The target is a protein from Yanshouia hominis that carries a ribosomal protein L7Ae/L30e/S12e/Gadd45 domain, and the sequence shown may be only one domain of it. The site of interest combines strand and loop residues with neighbouring helices, including a helical stretch near the C-terminus.

Target sequence: MKGNLLGLLNICRKAGKLKLGFDPAAASLGRDAQLLLFTADVSPKTKARMLQKAEGLPVKALDLTETSDTVYHTIGKRVAVMAVTDKGLAERAAALHSTDAQAVQTDTTNG

The binder is a nanobody (VHH) of 125 residues, with three variable loops, CDR1, CDR2 and CDR3.

Starting sequence: QVQLVESGGGSVQAGGSLRLSCAASGQTFSLNTMGWFRQAPGKEREGVAALNTWPEFTYYADSVKGRFTVSLDNAKNTVYLQMNSLKPEDTALYYCAATRIFAHGALNPDEYDYWGQGTQVTVSA

Predicted complex (target, then binder):
Amino acid sequence: MKGNLLGLLNICRKAGKLKLGFDPAAASLGRDAQLLLFTADVSPKTKARMLQKAEGLPVKALDLTETSDTVYHTIGKRVAVMAVTDKGLAERAAALHSTDAQAVQTDTTNG
Amino acid sequence: QVQLVESGGGSVQAGGSLRLSCAASGQTFSLNTMGWFRQAPGKEREGVAALNTWPEFTYYADSVKGRFTVSLDNAKNTVYLQMNSLKPEDTALYYCAATRIFAHGALNPDEYDYWGQGTQVTVSA
């Protein structure tokens, strides 16, 4: 399966399953949020605040390698925090991220 | 708040097997990845094996591929490391670790938030 994580996130947005920005993502916690996403340039304070709000909830989180500028160009809104609110789409996003992390500078010394 | 408790360490002759367990307790719903790390005296901590809990993927250091298997018992919130064909070079203090964030390096210790106290594995020639 050929995958582009930002392309999948745009599909999530068009389906109404992507919360864009801190407040919409936070509002989805404990409700339908399945996966939190942080851009590479998210401030440590902002990331810590969201993770604190997610404490103890059945929601996962990813660090994107893309910045909020790249998100803006693909999705149309400059945000550093997002949430996917569909379980199937969140699972696919996590799978694409895991494959991408394996392909980038992971420790794959002949493994 | 997550606590990790390892068990199953011990002494074994080369070629033998051990099974390590790591019981996770607390707010475990937020964990994405659980991993096993090891540190021999005088060496840096290194990644051994890791497992994403959702979606389920596994990662292995080359030095243990084919010999070690990581697995998860969701009902018990327990991750296991089955270690077969053990070698003296596998001697180390083994740590369980967990993180809430999928990161760019499942075997990179800097990516992990929670750590156990460690369990000693000693493999004699």

Every structure and binding effect described here is computed, and none has been measured. Numbering runs sequentially along each chain and follows no antibody scheme. Target residues are always marked as such, and all others belong to the binder. Each round alters the template, the best design so far, which at first is the starting sequence.

Round 1 makes Y59→L in CDR2 and L107→R in CDR3. The starting design has no reliable placement on the target, so neither old residue has known contacts. The predicted interface is likely worse than the template's, and the changes are dropped. The variant cannot be placed either, which leaves no structural explanation.

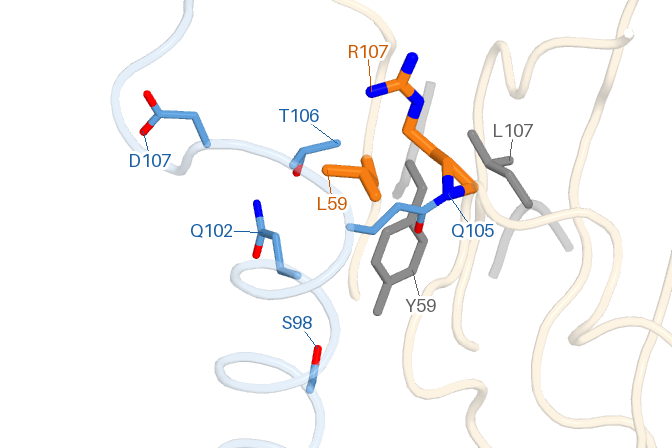
Y59→L and L107→R with target S98, Q102, Q105, T106 and D107; in the close-ups, old side chains are gray, new ones orange and target residues blue. Here and below, any dashes link polar atoms that lie close in one sampled model; the discussion ignores those that don't recur across predictions.

Round 2 pairs F29→T in CDR1 with Y59→E, again at positions with no assigned partners. The pair hurts predicted binding and is set aside. Trading two aromatic rings for polar groups still gives no dependable pose.

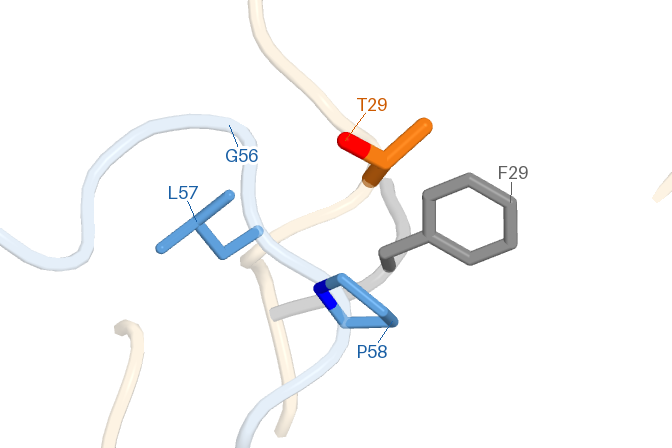
F29→T with target G56, L57 and P58.

Round 3 tries I101→R and G105→Y, both in CDR3 and both without known contacts. For binding, this is predicted to be harmful, so the template stays. The placement remains uncertain, and contacts cannot tell us why.

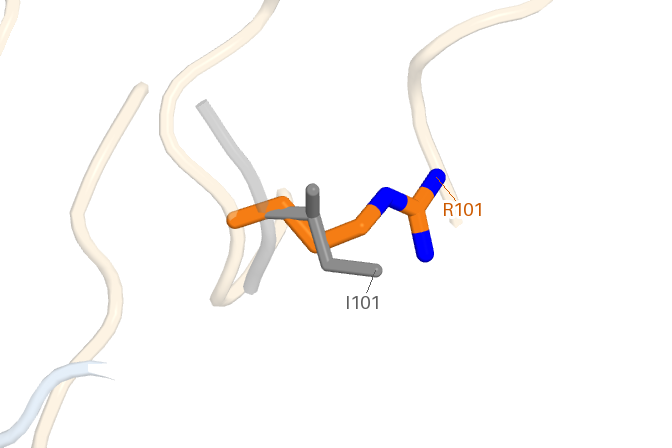
I101→R, with the old binder laid onto the new pose and no target residue close enough to draw.

Round 4 combines F57→S in CDR2 with F102→I and A103→I in CDR3, none of which has an established partner. The modelled interface is likely poorer than the template's, and all three are discarded. Once more there is no trustworthy pose to interpret.

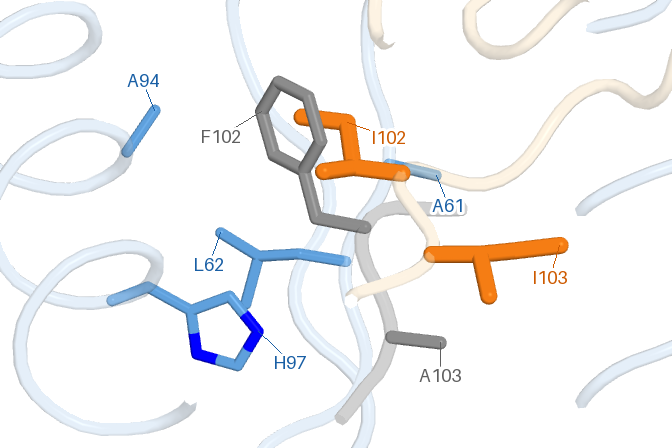
F102→I and A103→I with target A61, L62, A94 and H97.

Round 5 makes F57→S and F102→L, still on the unplaced starting design. This helps predicted binding, and the variant becomes the template. A defined pose now appears. L102 forms a backbone-to-backbone hydrogen bond with target A61, lies against target L62, A94 and H97, and bonds through its backbone to target H97. S57 has no lasting contact.

Round 4 also carried S57, so the difference between the two variants lies at 102 and 103. Leucine, flexible and branched away from the backbone, plausibly fits between the target's strand and helix better than a rigid ring or isoleucine does.

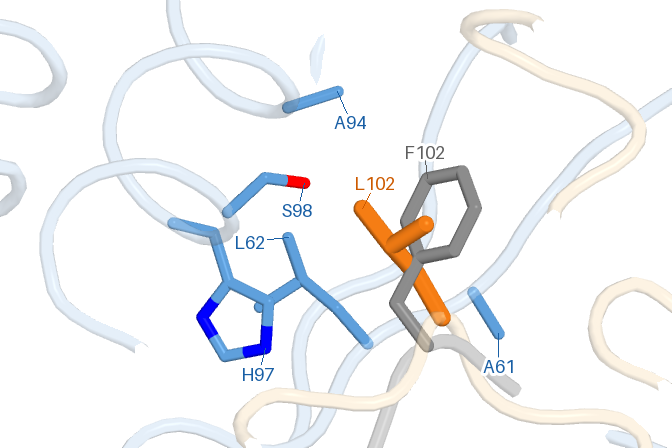
F102→L with target A61, L62, A94, H97 and S98.

Round 6 makes F29→T and L102→F. F29 rests on target G56, while L102 holds the contacts just described. The pair is predicted to be very harmful and is rejected. The defined pose disappears. This fits a preference for leucine at 102, though threonine at 29 may share the blame.

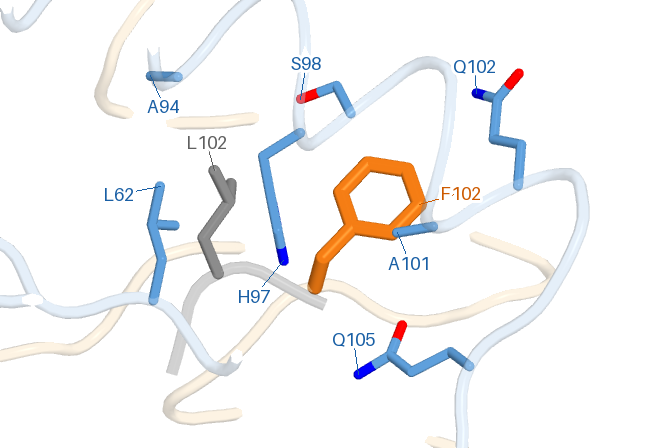
L102→F with target L62, A94, H97, S98, A101, Q102 and Q105.

Round 7 brings N52→R in CDR2, with L107→Y and E111→K in CDR3. N52 only grazes target S98, and the other two have no consistent contact. The predicted interface is likely better than the template's, and all three are carried forward.

The pose shifts. R52 hydrogen-bonds to target H97 and the backbone of target A94, and leans on target S98. Y107 meets target T108, and K111 forms salt bridges with target D63 and D107. L102 gains packing on target A61 while giving up target A94 and H97. Arginine's reach and the charge reversal near two aspartates are both reasonable explanations, but their shares cannot be separated.

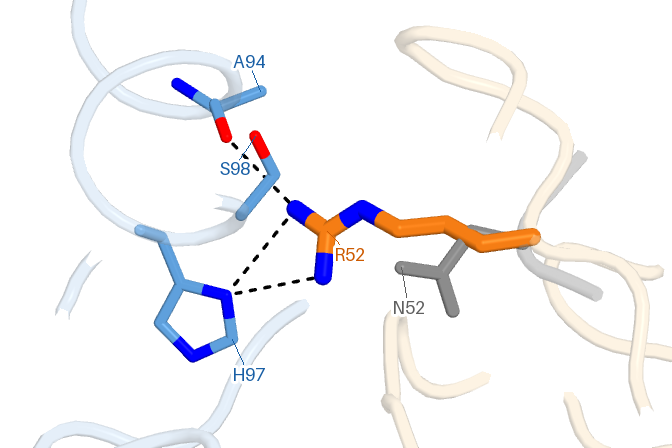
N52→R with target A94, H97 and S98.

Round 8 makes N32→A and T33→N in CDR1. N32 sits against target K60, and T33 has no regular partner. The pair helps computed binding and enters the template. A32 still touches target K60, and N33 stays unengaged. Elsewhere, the F29 backbone bonds to target K60, and R100 gains a salt bridge with target E55 and a backbone pairing with target A61, while I101 loses its packing on that alanine. The benefit seems indirect, perhaps because the loops settle closer to the strand.

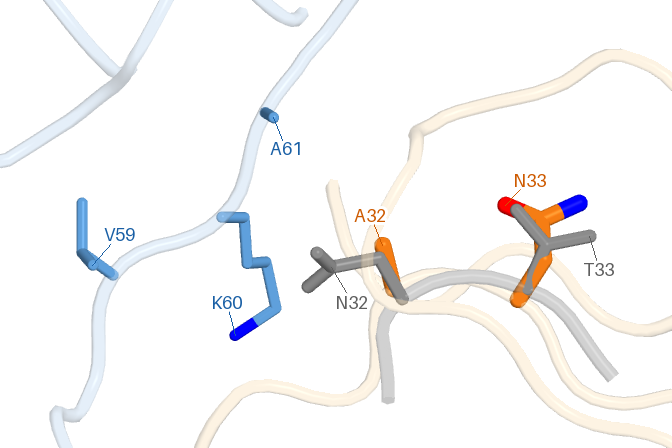
N32→A and T33→N with target V59, K60 and A61.

Round 9 makes R100→F and I101→P in CDR3. Besides its bonds to target E55 and A61, R100 packs against target L51 and hydrogen-bonds to the backbones of target L51 and A54. I101 only brushes target K47, L51 and A61 to D63. The predicted effect is severely harmful, and the template stands. No reliable pose survives. Phenylalanine cannot replace arginine's charge or hydrogen bonds, and proline restricts the backbone where it pairs with the target, so either could be responsible.

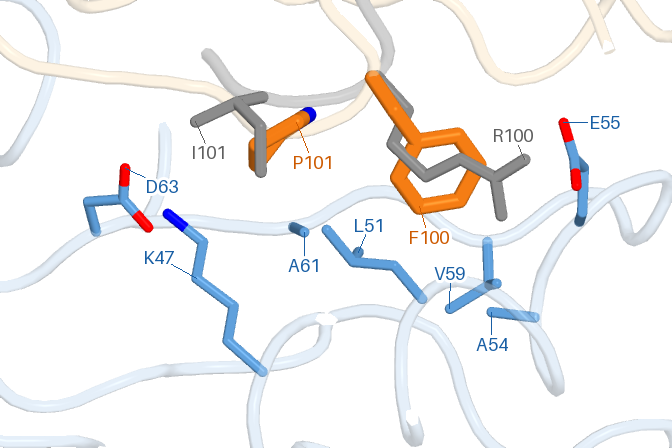
R100→F and I101→P with target K47, L51, A54, E55, V59, A61 and D63.

Round 10 makes F29→S and A106→P. F29 lies on target P58 and bonds through its backbone to target K60, while A106, in CDR3, has no persistent contact. The modelled interface is likely better than the template's, so both changes are kept. S29 preserves both interactions, showing that they need no ring in this model, and P106 remains off the target. The contacts do not explain the gain, although proline may stiffen CDR3 in a useful shape.

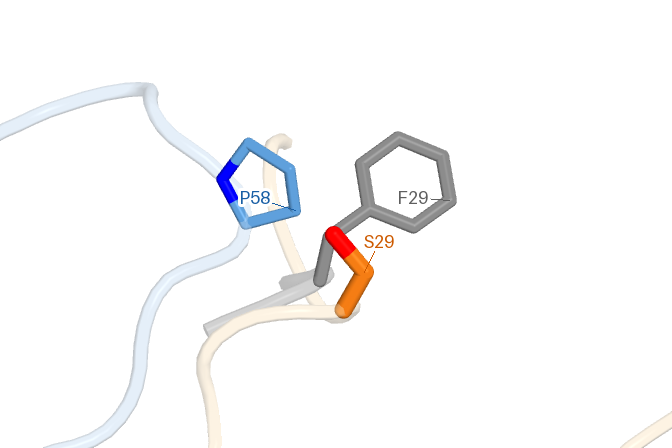
F29→S with target P58.

Round 11 makes H104→Q and Y114→T in CDR3. H104 hydrogen-bonds to the backbones of target H97 and S98, bonds to target D107 through both side chain and backbone, and packs among these and target A103 and V104. Y114 hydrogen-bonds to target E55. Predicted binding suffers badly, and neither change is kept. Q104 merely skims target D63 and V104, T114 loses steady contact, and Y107 leaves target T108. Glutamine probably cannot reproduce the flat ring's bonding geometry, and threonine is likely too short to reach the glutamate.

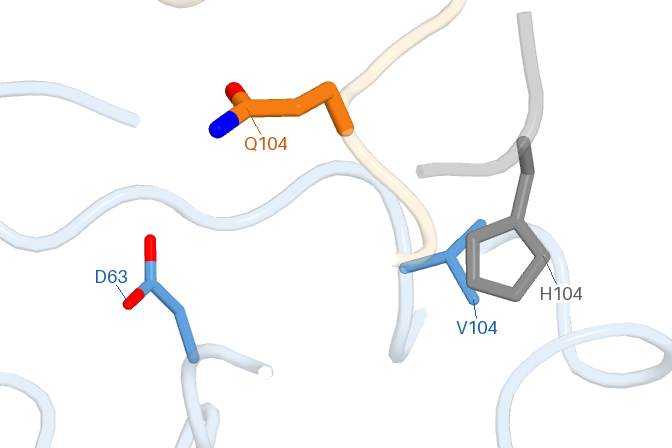
H104→Q with target D63 and V104, the old binder laid onto the new pose.

Round 12 makes R52→Q and W54→F in CDR2. R52 engages target A94, H97 and S98, and W54 covers target K60, A90, E91 and A94. The computed effect on binding is strongly harmful, and the pair is dropped. F54 keeps the same partners, but Q52 has only a hydrogen bond to target S98. Also lost are P55 on target S98, Y107 on target D107 and the R100 salt bridge. This points toward the loss of arginine's reach along the helix, though the smaller ring at 54 may also cost something.

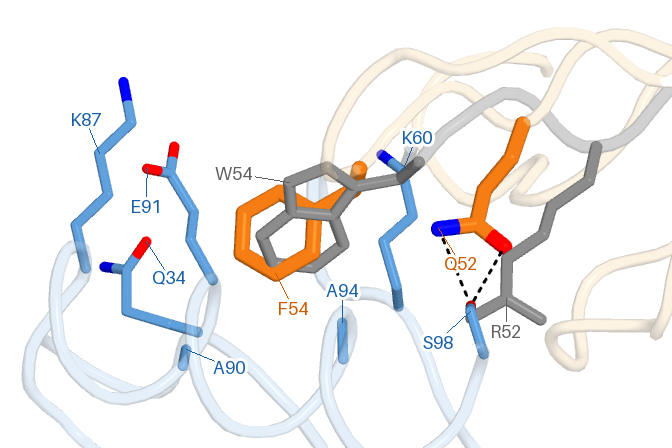
W54→F and R52→Q with target Q34, K60, K87, A90, E91, A94 and S98.

Round 13 makes S30→D in CDR1 and Y107→V. S30 touches target P58, and Y107 rests on target D107 and T108. The predicted interface is likely far worse than the template's, which is retained. The variant has no dependable pose. A charge beside the nonpolar proline may be unwelcome, and valine offers much less surface than tyrosine.

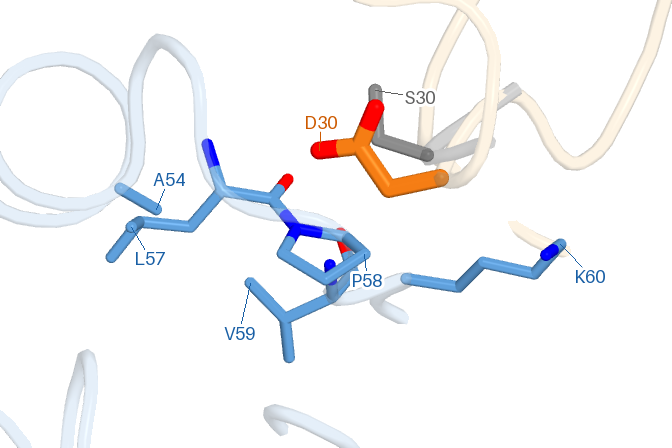
S30→D with target A54, L57, P58, V59 and K60, the variant laid onto the earlier design's pose.

Round 14 makes L102→A and N108→L in CDR3. L102 pairs with the backbone of target A61 and now packs against target L62 and A94, while N108 touches target N110. The pair greatly hurts predicted binding and is discarded. In a shifted pose, A102 bonds to the backbones of target A61 and D63 but has lost the packing, and L108 finds no stable partner. I101 gains target L51, A61 and D63, while A32 leaves target K60 and R100 loses its bonds to target E55 and A61. Added backbone bonding apparently does not make up for these losses.

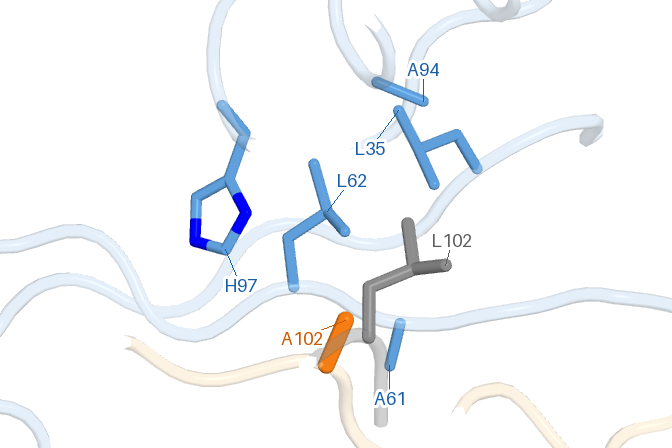
L102→A with target L35, A61, L62, A94 and H97.

Round 15 makes S29→F and Y107→L. S29 contacts target P58 and K60, and Y107 contacts target D107 and T108. For binding, the prediction is a large loss, so the template is unchanged. The pose moves, putting F29 on target G56 and L57 and leaving L107 without a steady partner. W54 and I101 gain packing, but Q27, A32 and R100 lose theirs on target G56, K60 and L51, respectively. Earlier templates accommodated both restored residues, so they seem less suitable rather than forbidden.

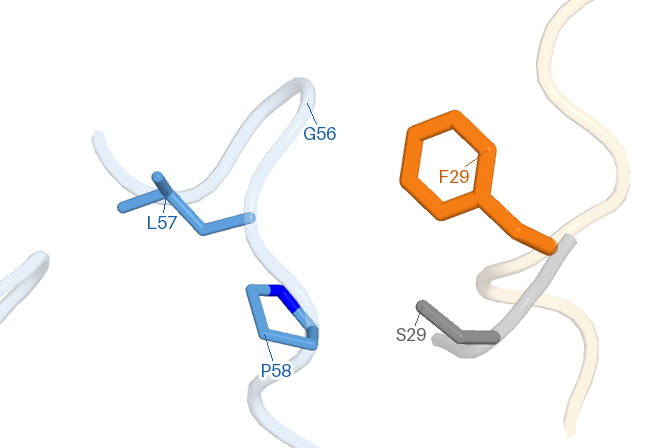
S29→F with target G56, L57 and P58.

Round 16 makes S30→I and Y107→F, replacing the residues that lie on target P58 and on target D107 and T108. The modelled interface is likely much poorer than the template's, and both are rejected. The pose shifts, I30 has no regular contact, and F107 only grazes target Q105. H104 picks up target T65 and D100, while Q27, A32 and R100 lose the same packing as in round 15. Tyrosine's hydroxyl may suit this polar patch, but the bulkier residue at 30 could equally be the cause.

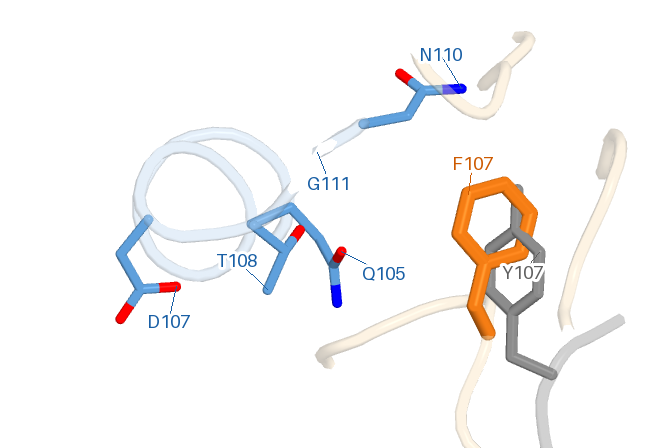
Y107→F with target Q105, D107, T108, N110 and G111.

Round 17 makes L102→A and A103→I. L102 holds target A61, L62 and A94, and A103 lightly touches target D107. This hurts predicted binding and is not kept. A102 again has backbone bonds without packing, and I103 just brushes target D63, H97 and A101. W54 and I101 gain target L35 and L51, respectively, but A32 and R100 suffer the same losses as in round 14. Seeing this twice suggests that leucine at 102 helps position its neighbours.

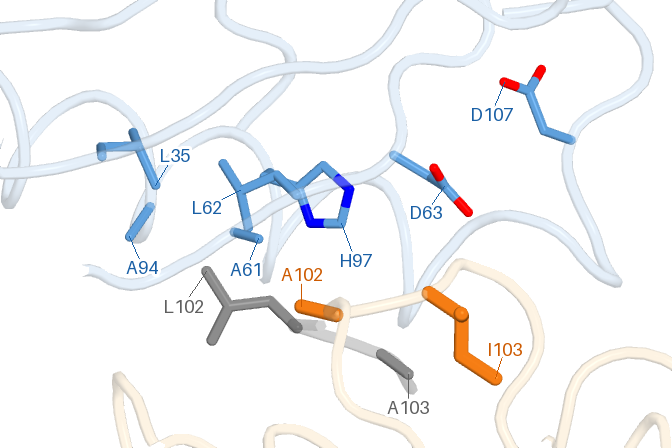
L102→A and A103→I with target L35, A61, L62, D63, A94, H97 and D107.

Round 18 makes L31→V in CDR1 and A103→L. The old residues are in slight contact with target K60 and D107, respectively. The predicted effect is about neutral, and the template stays. Both new residues are just as peripheral, which probably explains the tolerance. R100 exchanges its hydrogen bond to the target L51 backbone for bonds to the backbones of target A54 and V59. The salt bridges from R100 to target E55 and from K111 to target D107 disappear, so neither looks indispensable.

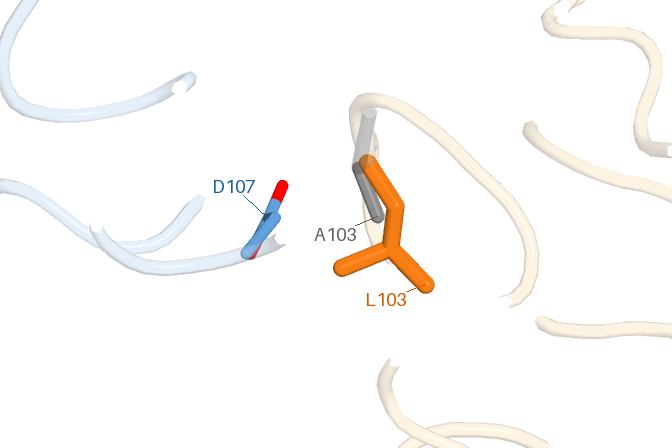
A103→L with target D107.

The best design is therefore the one from round 10, carrying F29→S, N32→A, T33→N, N52→R, F57→S, F102→L, A106→P, L107→Y and E111→K. It is predicted to bind far better than the start, with a confidently modelled interface.

Final sequence: QVQLVESGGGSVQAGGSLRLSCAASGQTSSLANMGWFRQAPGKEREGVAALRTWPESTYYADSVKGRFTVSLDNAKNTVYLQMNSLKPEDTALYYCAATRILAHGPYNPDKYDYWGQGTQVTVSA

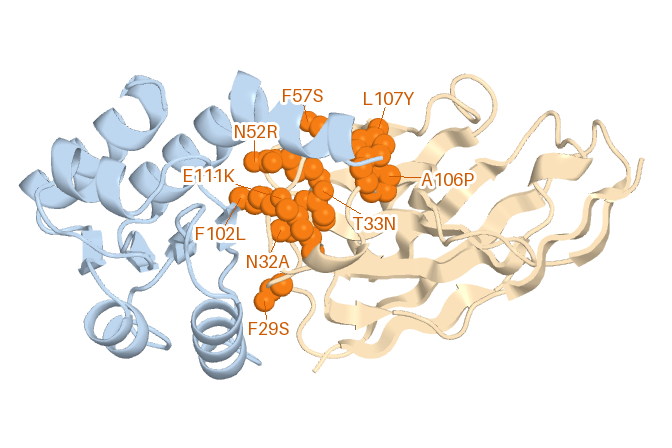
The whole final complex, with the target pale blue, the binder pale orange and side chains that differ from the start as orange spheres.

What does this target want from a binder? Since every round made several changes, preferences at single positions remain inferences. The predictions favor a CDR3 whose backbone pairs with target A61, with leucine at 102 packed against target L62 and A94. Around it they favor side chains that can make polar bonds: R100 toward target L51 and E55, H104 among target H97, S98 and D107, K111 near target D63 and D107, and Y114 toward target E55. Tyrosine is preferred at 107, against target D107 and T108.

In CDR2, the predictions favor a long hydrogen-bond donor at 52 and the broad ring of W54 against the helix around target A94. In CDR1, they favor small residues at 29, 30 and 32, along target P58 and K60. Positions 31 and 103 accept valine and leucine with little predicted effect.

The models argue against alanine, isoleucine or phenylalanine at 102, glutamine at 52 or 104, and the combination of phenylalanine at 100 with proline at 101. They also disfavor aspartate or isoleucine at 30 and purely hydrophobic replacements for Y107.